The surface this nanobody covers on the small peptidoglycan-associated lipoprotein from Bacillaceae is built from helices, neighbouring strands and a few loop residues. It combines aromatic and aliphatic side chains with charged lysines and aspartates.

Target sequence: MKGLPLLFIASLLFITSSCNHVDSKKDLNIDQNIKQLIFFTDDQAYEQEVSYYDAIIELKKDFPIDIKNMKIITAKNARKYYDQFDIDRCPAILLVYNDQILVKVKGEATKEQIVAPINSALEKK

Starting nanobody sequence: QLQLVESGGGLVQAGGSMRLSCAASRNIITDVMGWHRQAPGKQRELVAKILLGRTDYADSVKGRFTISRDNTKNTVYLQMNSLKVEDTAVYYCAAGEYRGPPAYWGQGTQVTVSS

Predicted structure:
Amino acid sequence: MKGLPLLFIASLLFITSSCNHVDSKKDLNIDQNIKQLIFFTDDQAYEQEVSYYDAIIELKKDFPIDIKNMKIITAKNARKYYDQFDIDRCPAILLVYNDQILVKVKGEATKEQIVAPINSALEKK
Amino acid sequence: QLQLVESGGGLVQAGGSMRLSCAASRNIITDVMGWHRQAPGKQRELVAKILLGRTDYADSVKGRFTISRDNTKNTVYLQMNSLKVEDTAVYYCAAGEYRGPPAYWGQGTQVTVSS
């Protein structure tokens, strides 16, 4: 049991693959020179995420370009980013810039707890 | 204000697969996007919808159809597998506001499933 099956699981558990320290997908291509919103969402848990949806729609009013460029990562793909962004579950929303996390909200939060810090950080240049 | 254009319909044998596309004229990241269908002599019905990361499906298509989108291309897709003759309909792309009804509709694309 030890040794062979581990190769499929340890890195990713497996995914595909035989190949396989290669991660199956890395679709975050973050420009370090812009502030980037990232929303980690669980498509099976919408009712727990209503405040995040409301916050995103409110933020679009003042920051339409930042919302247009927001990256959305669903739960199926989110776990491979948990260590990189220091999160442990969905929902979470982050604002990152220059390799730093400017804002992180995760778990249960009100719309205002999500909007206020993101608004403040996007207004600053 | 928002234009939607469907493509990808046509004739397919039962058991086959087909992918529909819906191109939007603007960014749709916060819109509720959906596919509806209308068979001859029947009322239009919801098939699938997507908002941000949440998807919902009609019971008749669960496990066979998948809605998805590419926000960089302002495009929504419907992957239809294991097609049945009963899936024969005109398929419409629709868009609406969060918590609102659909407000924008495409012209539709015909899907015909033959036995």

All structures and binding outcomes here come from computed models, not from measurements. Residues are numbered sequentially along each chain, without an antibody numbering scheme.

At the start, the binder's CDR1 loop meets target I57, K60 and the stretch from I67 to I72. CDR2 lies against target Y46, Y53, I56 and I72, while CDR3 reaches target Y46, Y53, D54 and I57. Every substitution is in the binder, and each mutant is made from and compared with the baseline, the best design so far.

Does I29L+V32T+L52F make the binder less effective at binding the target?

Result: Yes, it is predicted to be less effective. In the baseline, binder I29 rests against target I67, K68, M70 and I72, binder L52 meets target Y53, I56 and I72, and binder V32 has no lasting contact. The mutant cannot be placed reliably on the target, and the loss cannot be pinned on one substitution.

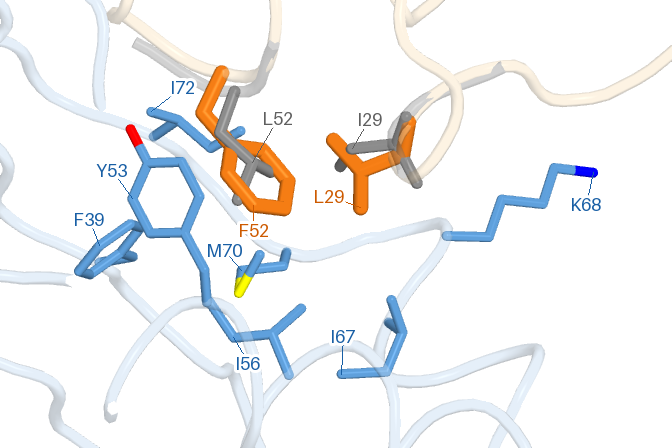
L52F and I29L are overlaid on the baseline pose near target Y53, I56 and I72, with old side chains gray, new ones orange and target residues blue. Throughout, dashed lines are the polar contacts of just the one model drawn; some don't hold up in repeat predictions, and the text doesn't count them.

Briefly, what does T30K do to binding?

Result: It greatly impairs predicted binding. Binder T30 touches target I57 and hydrogen-bonds to target K60. The mutant's position is uncertain, but a long, positive lysine plausibly gives up that bond and repels K60.

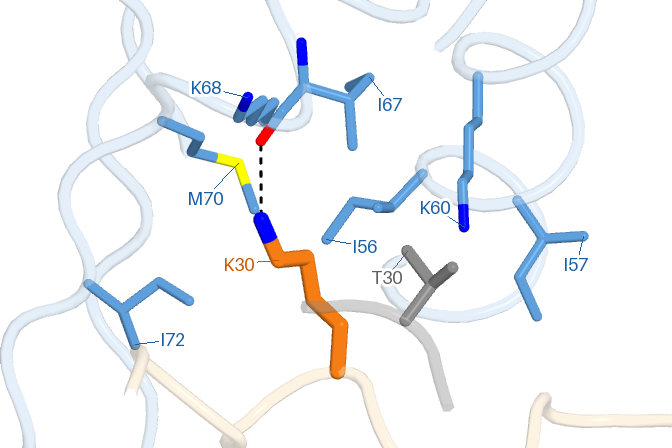
T30K is shown with target I56, I57 and K60.

Up, down or flat: where does I29M+T30W+R99H send binding?

Result: Down, by prediction. Besides altering two CDR1 contacts, this removes the CDR3 arginine that forms a salt bridge with target D54. Histidine is shorter and mostly neutral, but with no dependable model of the complex, any of the three substitutions could be responsible.

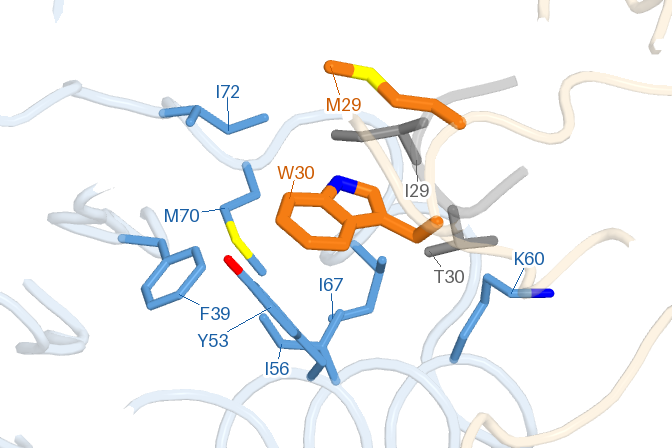
T30W and I29M appear with target K60, I67, M70 and I72.

Can you tell whether binding gets worse or better with T30H+L51I+R54W?

Result: Worse, according to the prediction. In the baseline, binder T30 bonds to target K60, binder L51 leans on target Y53, and binder R54 lies against target Y46. Two new rings and a shifted branch may fit poorly, though the new contacts remain unresolved.

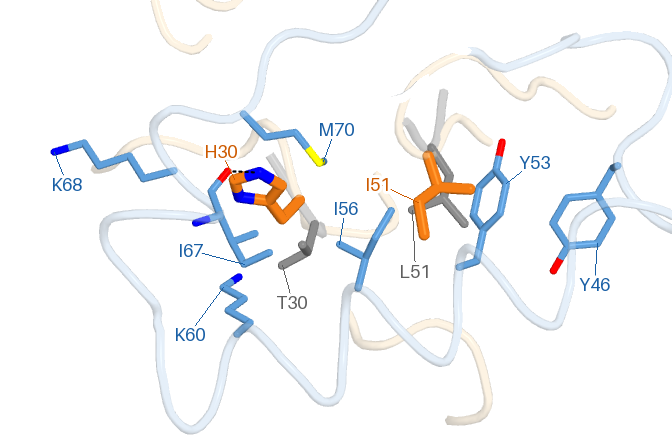
T30H and L51I are drawn with target Y46, Y53 and K60.

Would G53D bind more weakly than the baseline, or more strongly?

Result: Weaker binding is expected. Binder G53, in CDR2, only grazes target T41, D43, Y53 and T74. No trustworthy pose emerges for the aspartate, which might crowd this spot, repel target D43 or restrict a turn that glycine allows.

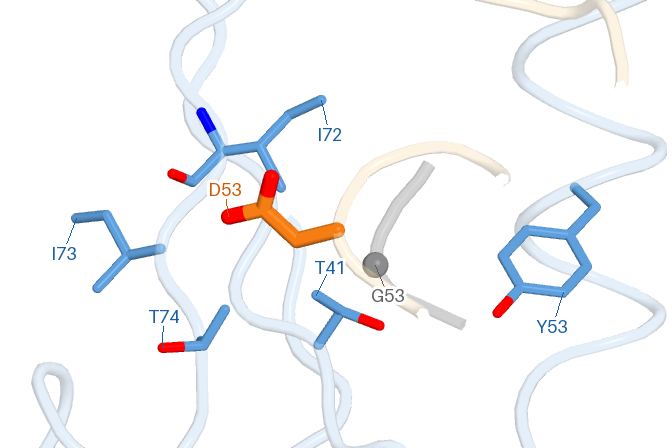
G53D is shown with target T41, Y53, I72 and T74.

Does L52E leave the binder less effective?

Result: Yes, in the prediction it does. Binder L52 sits among target Y53, I56 and I72, a largely nonpolar patch. The glutamate's placement is unclear, but stripping water from a charge to bury it there would probably be costly.

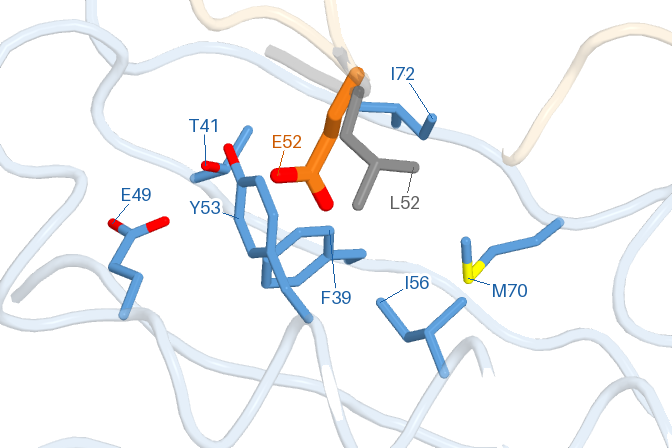
L52E is overlaid on the baseline pose near target F39, Y53, I56 and I72.

In short, how does N27D+T30Y+L52G affect binding?

Result: It severely impairs modelled binding. Binder N27 touches target K68 in the baseline, and no reliable pose shows whether aspartate does too. Losing the leucine side chain from the nonpolar patch and enlarging binder T30 are both plausible causes.

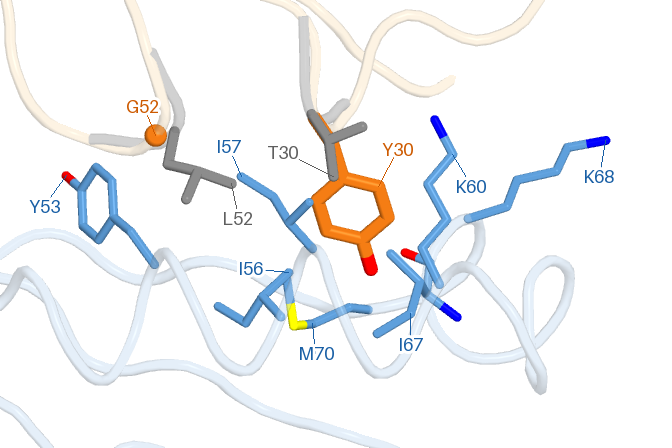
T30Y and L52G are overlaid on the baseline pose near target Y53, I56, I57 and K60.

Is binding up, down or flat with I29F+L52I+R99Q?

Result: Predicted binding is down. Binder positions 29 and 52, which both contact target I72, stay hydrophobic but change shape, while glutamine lacks the charge for a salt bridge to target D54. The modelled complex is too uncertain to separate these effects.

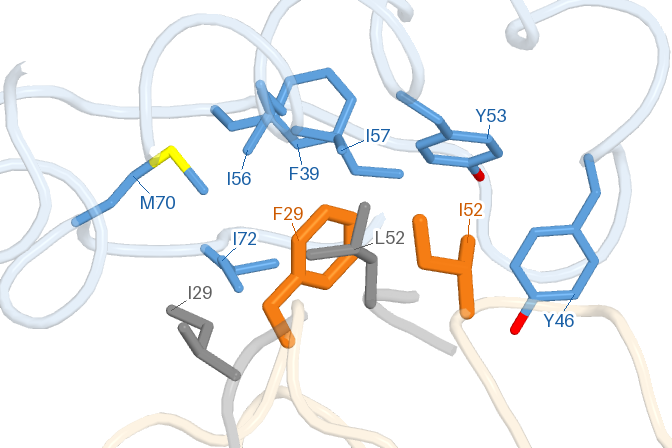
I29F and L52I appear with target Y53, I56, M70 and I72.

Does binding get worse or better with I29N?

Result: It is expected to get worse. Asparagine puts a polar amide where binder I29 meets target I67, K68, M70 and I72. The amide may pay for leaving water without finding a good partner, although there is no settled pose to check.

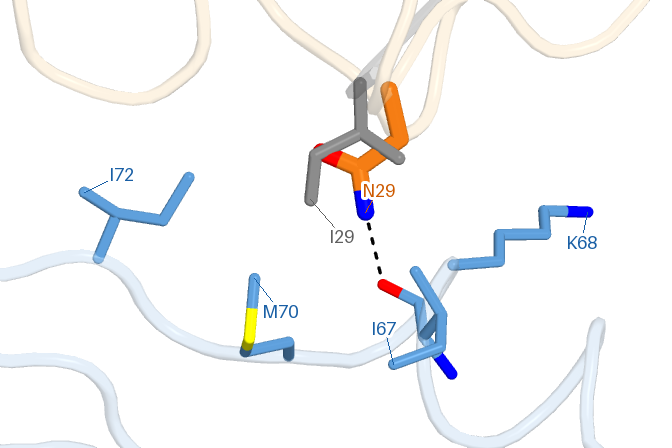
I29N is drawn with target I67, K68, M70 and I72.

Would I29E+T30W+G53Y bind more weakly or more strongly than the baseline?

Result: More weakly, the prediction says. Binder position 29 gains a charge, while large rings replace the threonine beside target K60 and the glycine near target T41. Crowding is a reasonable guess, but the mutant finds no convincing placement.

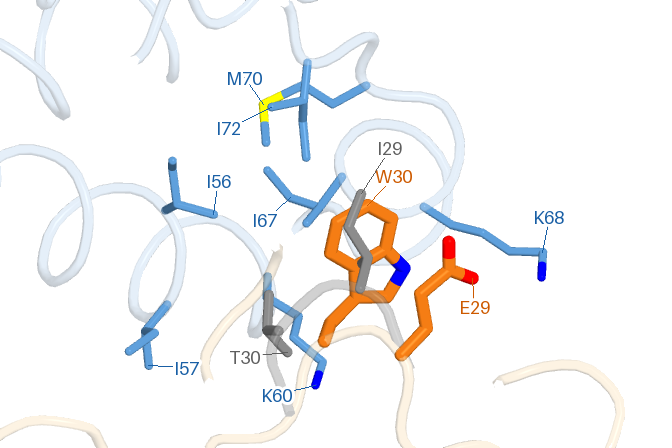
T30W and I29E are shown with target I57, K60, I67 and K68.

Does I29T make the binder less effective?

Result: No, it is predicted to be about equally effective, and the starting design remains the baseline. Binder T29 keeps the contact with target I67 but loses K68, M70 and I72. The isoleucine's broader packing therefore seems dispensable, and threonine's similar branching may explain why it fares better than asparagine.

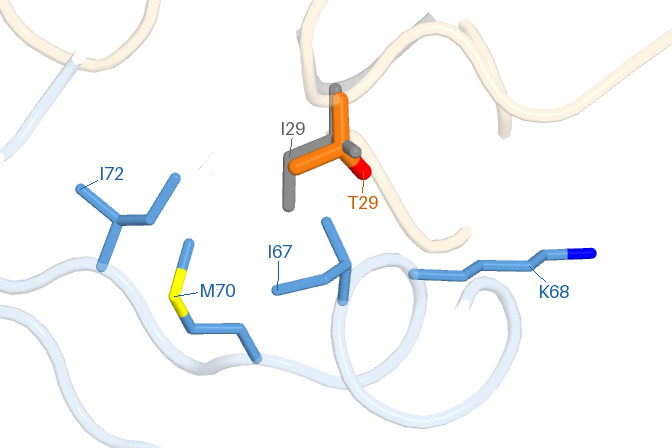
I29T appears with target I67, K68, M70 and I72.

Briefly, what does I29D+D31L+R54N do to binding?

Result: It improves predicted binding, and all three substitutions enter the baseline. Binder D29 trades the isoleucine's contacts with target I67, M70 and I72 for a salt bridge with target K68. Binder N54 still touches target Y46 and now also meets target D43, hydrogen-bonding to its backbone. Binder position 31 has no persistent contact before or after.

Elsewhere, target K68 loses its contact with binder N27 but gains a backbone hydrogen bond with binder N71 and another hydrogen bond with binder N74. Well-matched polar pairs may outweigh the lost packing, though no substitution can take the credit alone.

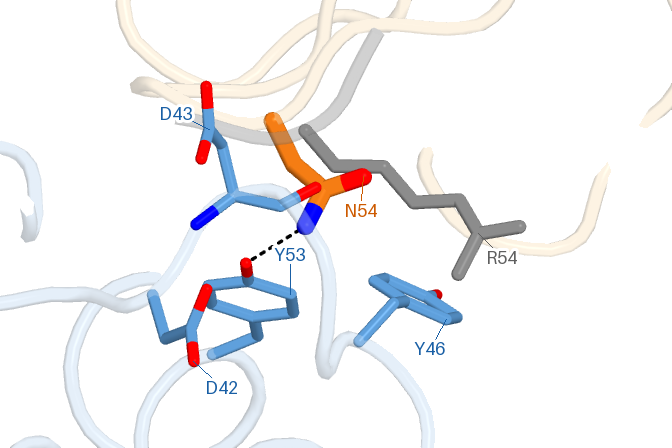
R54N is shown with target D42, D43, Y46 and Y53.

Up, down or flat: how does binding respond to T30L+G53V+N54M?

Result: Far down, by prediction. Nonpolar side chains replace binder T30 and N54, which hydrogen-bond to target K60 and the backbone of target D43, and valine adds bulk at binder G53. Lost bonds and crowding could both contribute, but no firm pose shows which matters.

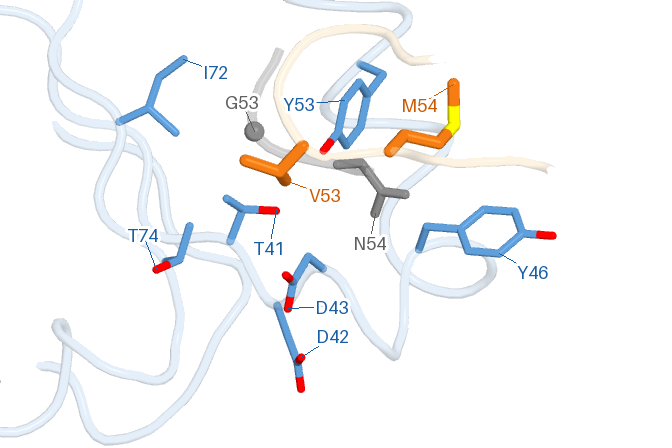
N54M and G53V are drawn with target T41, D43, Y46 and T74.

Can you tell whether Y98F makes binding worse or better?

Result: Better in the prediction, so F98 is carried forward. Binder Y98, in CDR3, hydrogen-bonds to target Y46 and lies against Y46, Y53 and I57. Without the hydroxyl, the ring leaves target Y46 and settles against the helical residues V50, Y53, D54 and I57, which may suit a nonpolar ring better.

The effect spreads: binder L52 exchanges target I56 for F39, binder N54 gains a hydrogen bond to target T41, and binder N74 loses its bond to target K68. Part of the gain may come from this rearrangement.

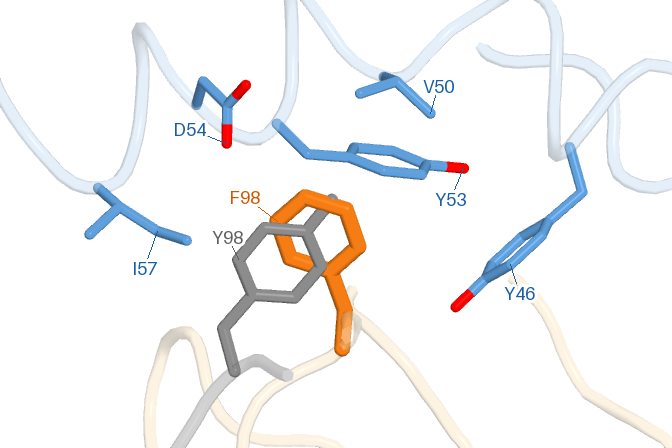
Y98F appears with target Y46, V50, Y53, D54 and I57.

Would N54R+F98Y+R99G bind more weakly than the baseline, or more strongly?

Result: Much weaker binding is predicted. Two substitutions restore starting residues, replacing the asparagine bonded to target T41 and D43 and the phenylalanine against target V50. The third removes the salt bridge to target D54 and may loosen CDR3. The mutant has no reliable pose, and the share of each change is unknown.

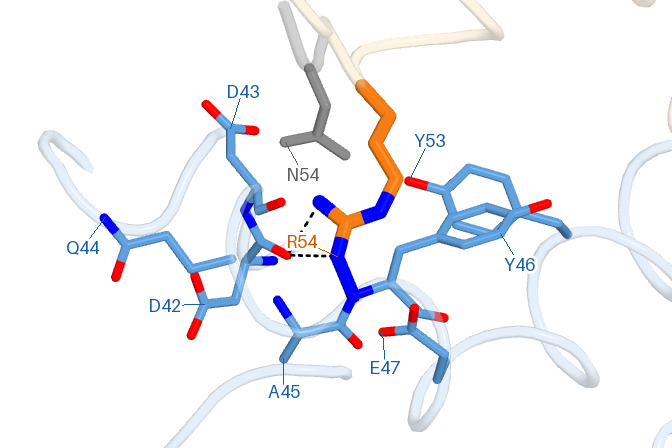
N54R is shown with target D42, D43, Y46 and Y53.

Does L52F+N54R+F98Y render the binder less effective?

Result: No, it is modelled as about equally effective, and the baseline stays. Compared with leucine, binder F52 adds target I56 and M70 but loses F39. Binder R54 keeps the bond to the backbone of target D43 and touches Y46, but lacks the bond to T41. Binder Y98 stays against target V50, Y53 and I57 and hydrogen-bonds to D54. Gains and losses may be cancelling.

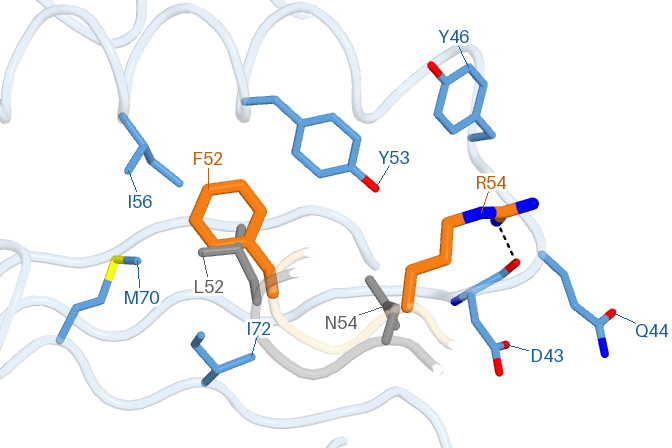
N54R and L52F are drawn with target D43, Y46, Y53, I56 and M70.

In short, what does L52F alone do to binding?

Result: It improves computed binding and joins the baseline. Binder F52 retains the leucine's contacts with target F39, Y53 and I72 and extends to I56 and M70. The larger ring probably fills this hydrophobic patch more completely, even though binder N54 loses its bond to the backbone of target D43 and binder F98 loses contact with target D54. Comparison with the previous mutant suggests that N54R+F98Y, as a pair, offsets this benefit.

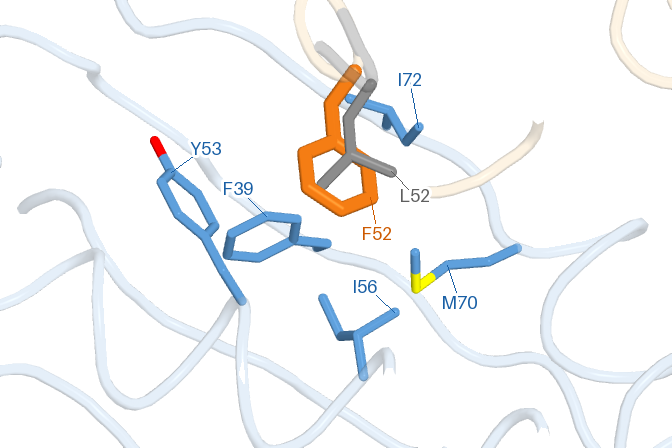
L52F appears with target F39, Y53, I56, M70 and I72.

Is binding up, down or flat with T30F+N54R+F98Y?

Result: Predicted binding is sharply down, with no dependable placement on the target. This design differs only by T30F from the L52F+N54R+F98Y mutant, which matches the previous baseline, so T30F probably deepens the loss. Phenylalanine is much bulkier than threonine, and its side chain cannot hydrogen-bond to target K60.

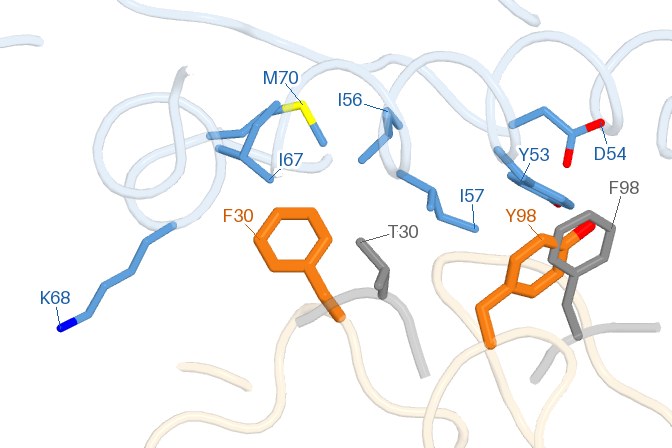
T30F and F98Y are shown with target Y53, D54, I56 and I57.

Does binding get worse or better with T30D?

Result: Far worse, according to the prediction. Binder D30 forms a salt bridge with target K60 in place of the threonine's hydrogen bond, but it loses target I57, and the binder sits differently on the target. Threonine probably suits this site because it offers both a hydroxyl and a small nonpolar surface, a combination that an opposite charge does not replace.

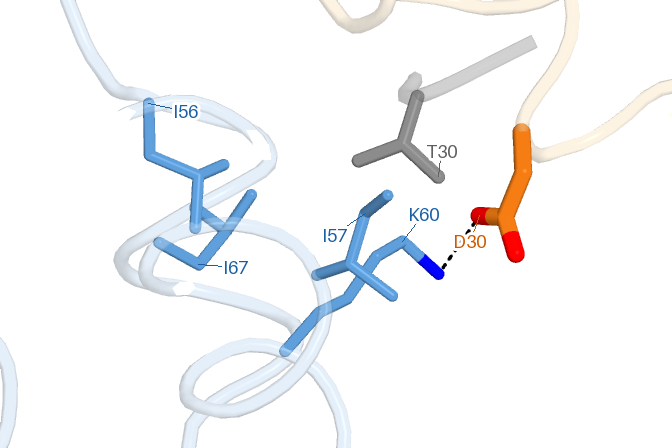
T30D is drawn with target I56, I57, K60 and I67.

The best design overall carries I29D+D31L+L52F+R54N+Y98F. It is predicted to bind far better than the starting nanobody, and its interface is modelled with confidence.

Final nanobody sequence: QLQLVESGGGLVQAGGSMRLSCAASRNIDTLVMGWHRQAPGKQRELVAKILFGNTDYADSVKGRFTISRDNTKNTVYLQMNSLKVEDTAVYYCAAGEFRGPPAYWGQGTQVTVSS

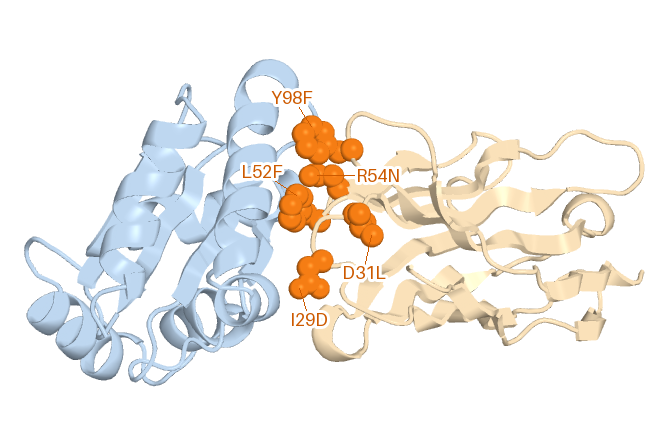
The whole final complex is shown with the target pale blue, the binder pale orange and the side chains that differ from the start as orange spheres.

Against this target, the predictions favor two nonpolar rings supported by specific polar contacts. Phenylalanine at binder position 52 covers target F39, Y53, I56, M70 and I72, and phenylalanine at binder position 98 covers target V50, Y53 and I57. These are the best-supported gains, since each improves predicted binding as a single substitution. Binder L51 adds further packing against target Y53.

Around the rings, the predictions favor keeping threonine at binder position 30, beside target I57 and K60, since every mutant that changes it fares worse. The favored design also pairs binder D29 with target K68, binder N54 with target T41 and D43, and binder R99 with target D54, although the evidence for these three choices comes from combined substitutions. Hydrogen bonds from binder N27 to target K60 and from the binder's framework residue N71 to target K68 complete the interface, while binder L31 has no evident contact role.

The predictions argue against bulk or charge at binder position 30, an acidic side chain at 52, asparagine at 29 and replacing the glycine at 53, and more tentatively against giving up the arginine at 99. A new salt bridge is not enough by itself: aspartate pairs with a target lysine from either binder position 29 or 30, yet at 30 it comes with a changed pose and a large predicted loss.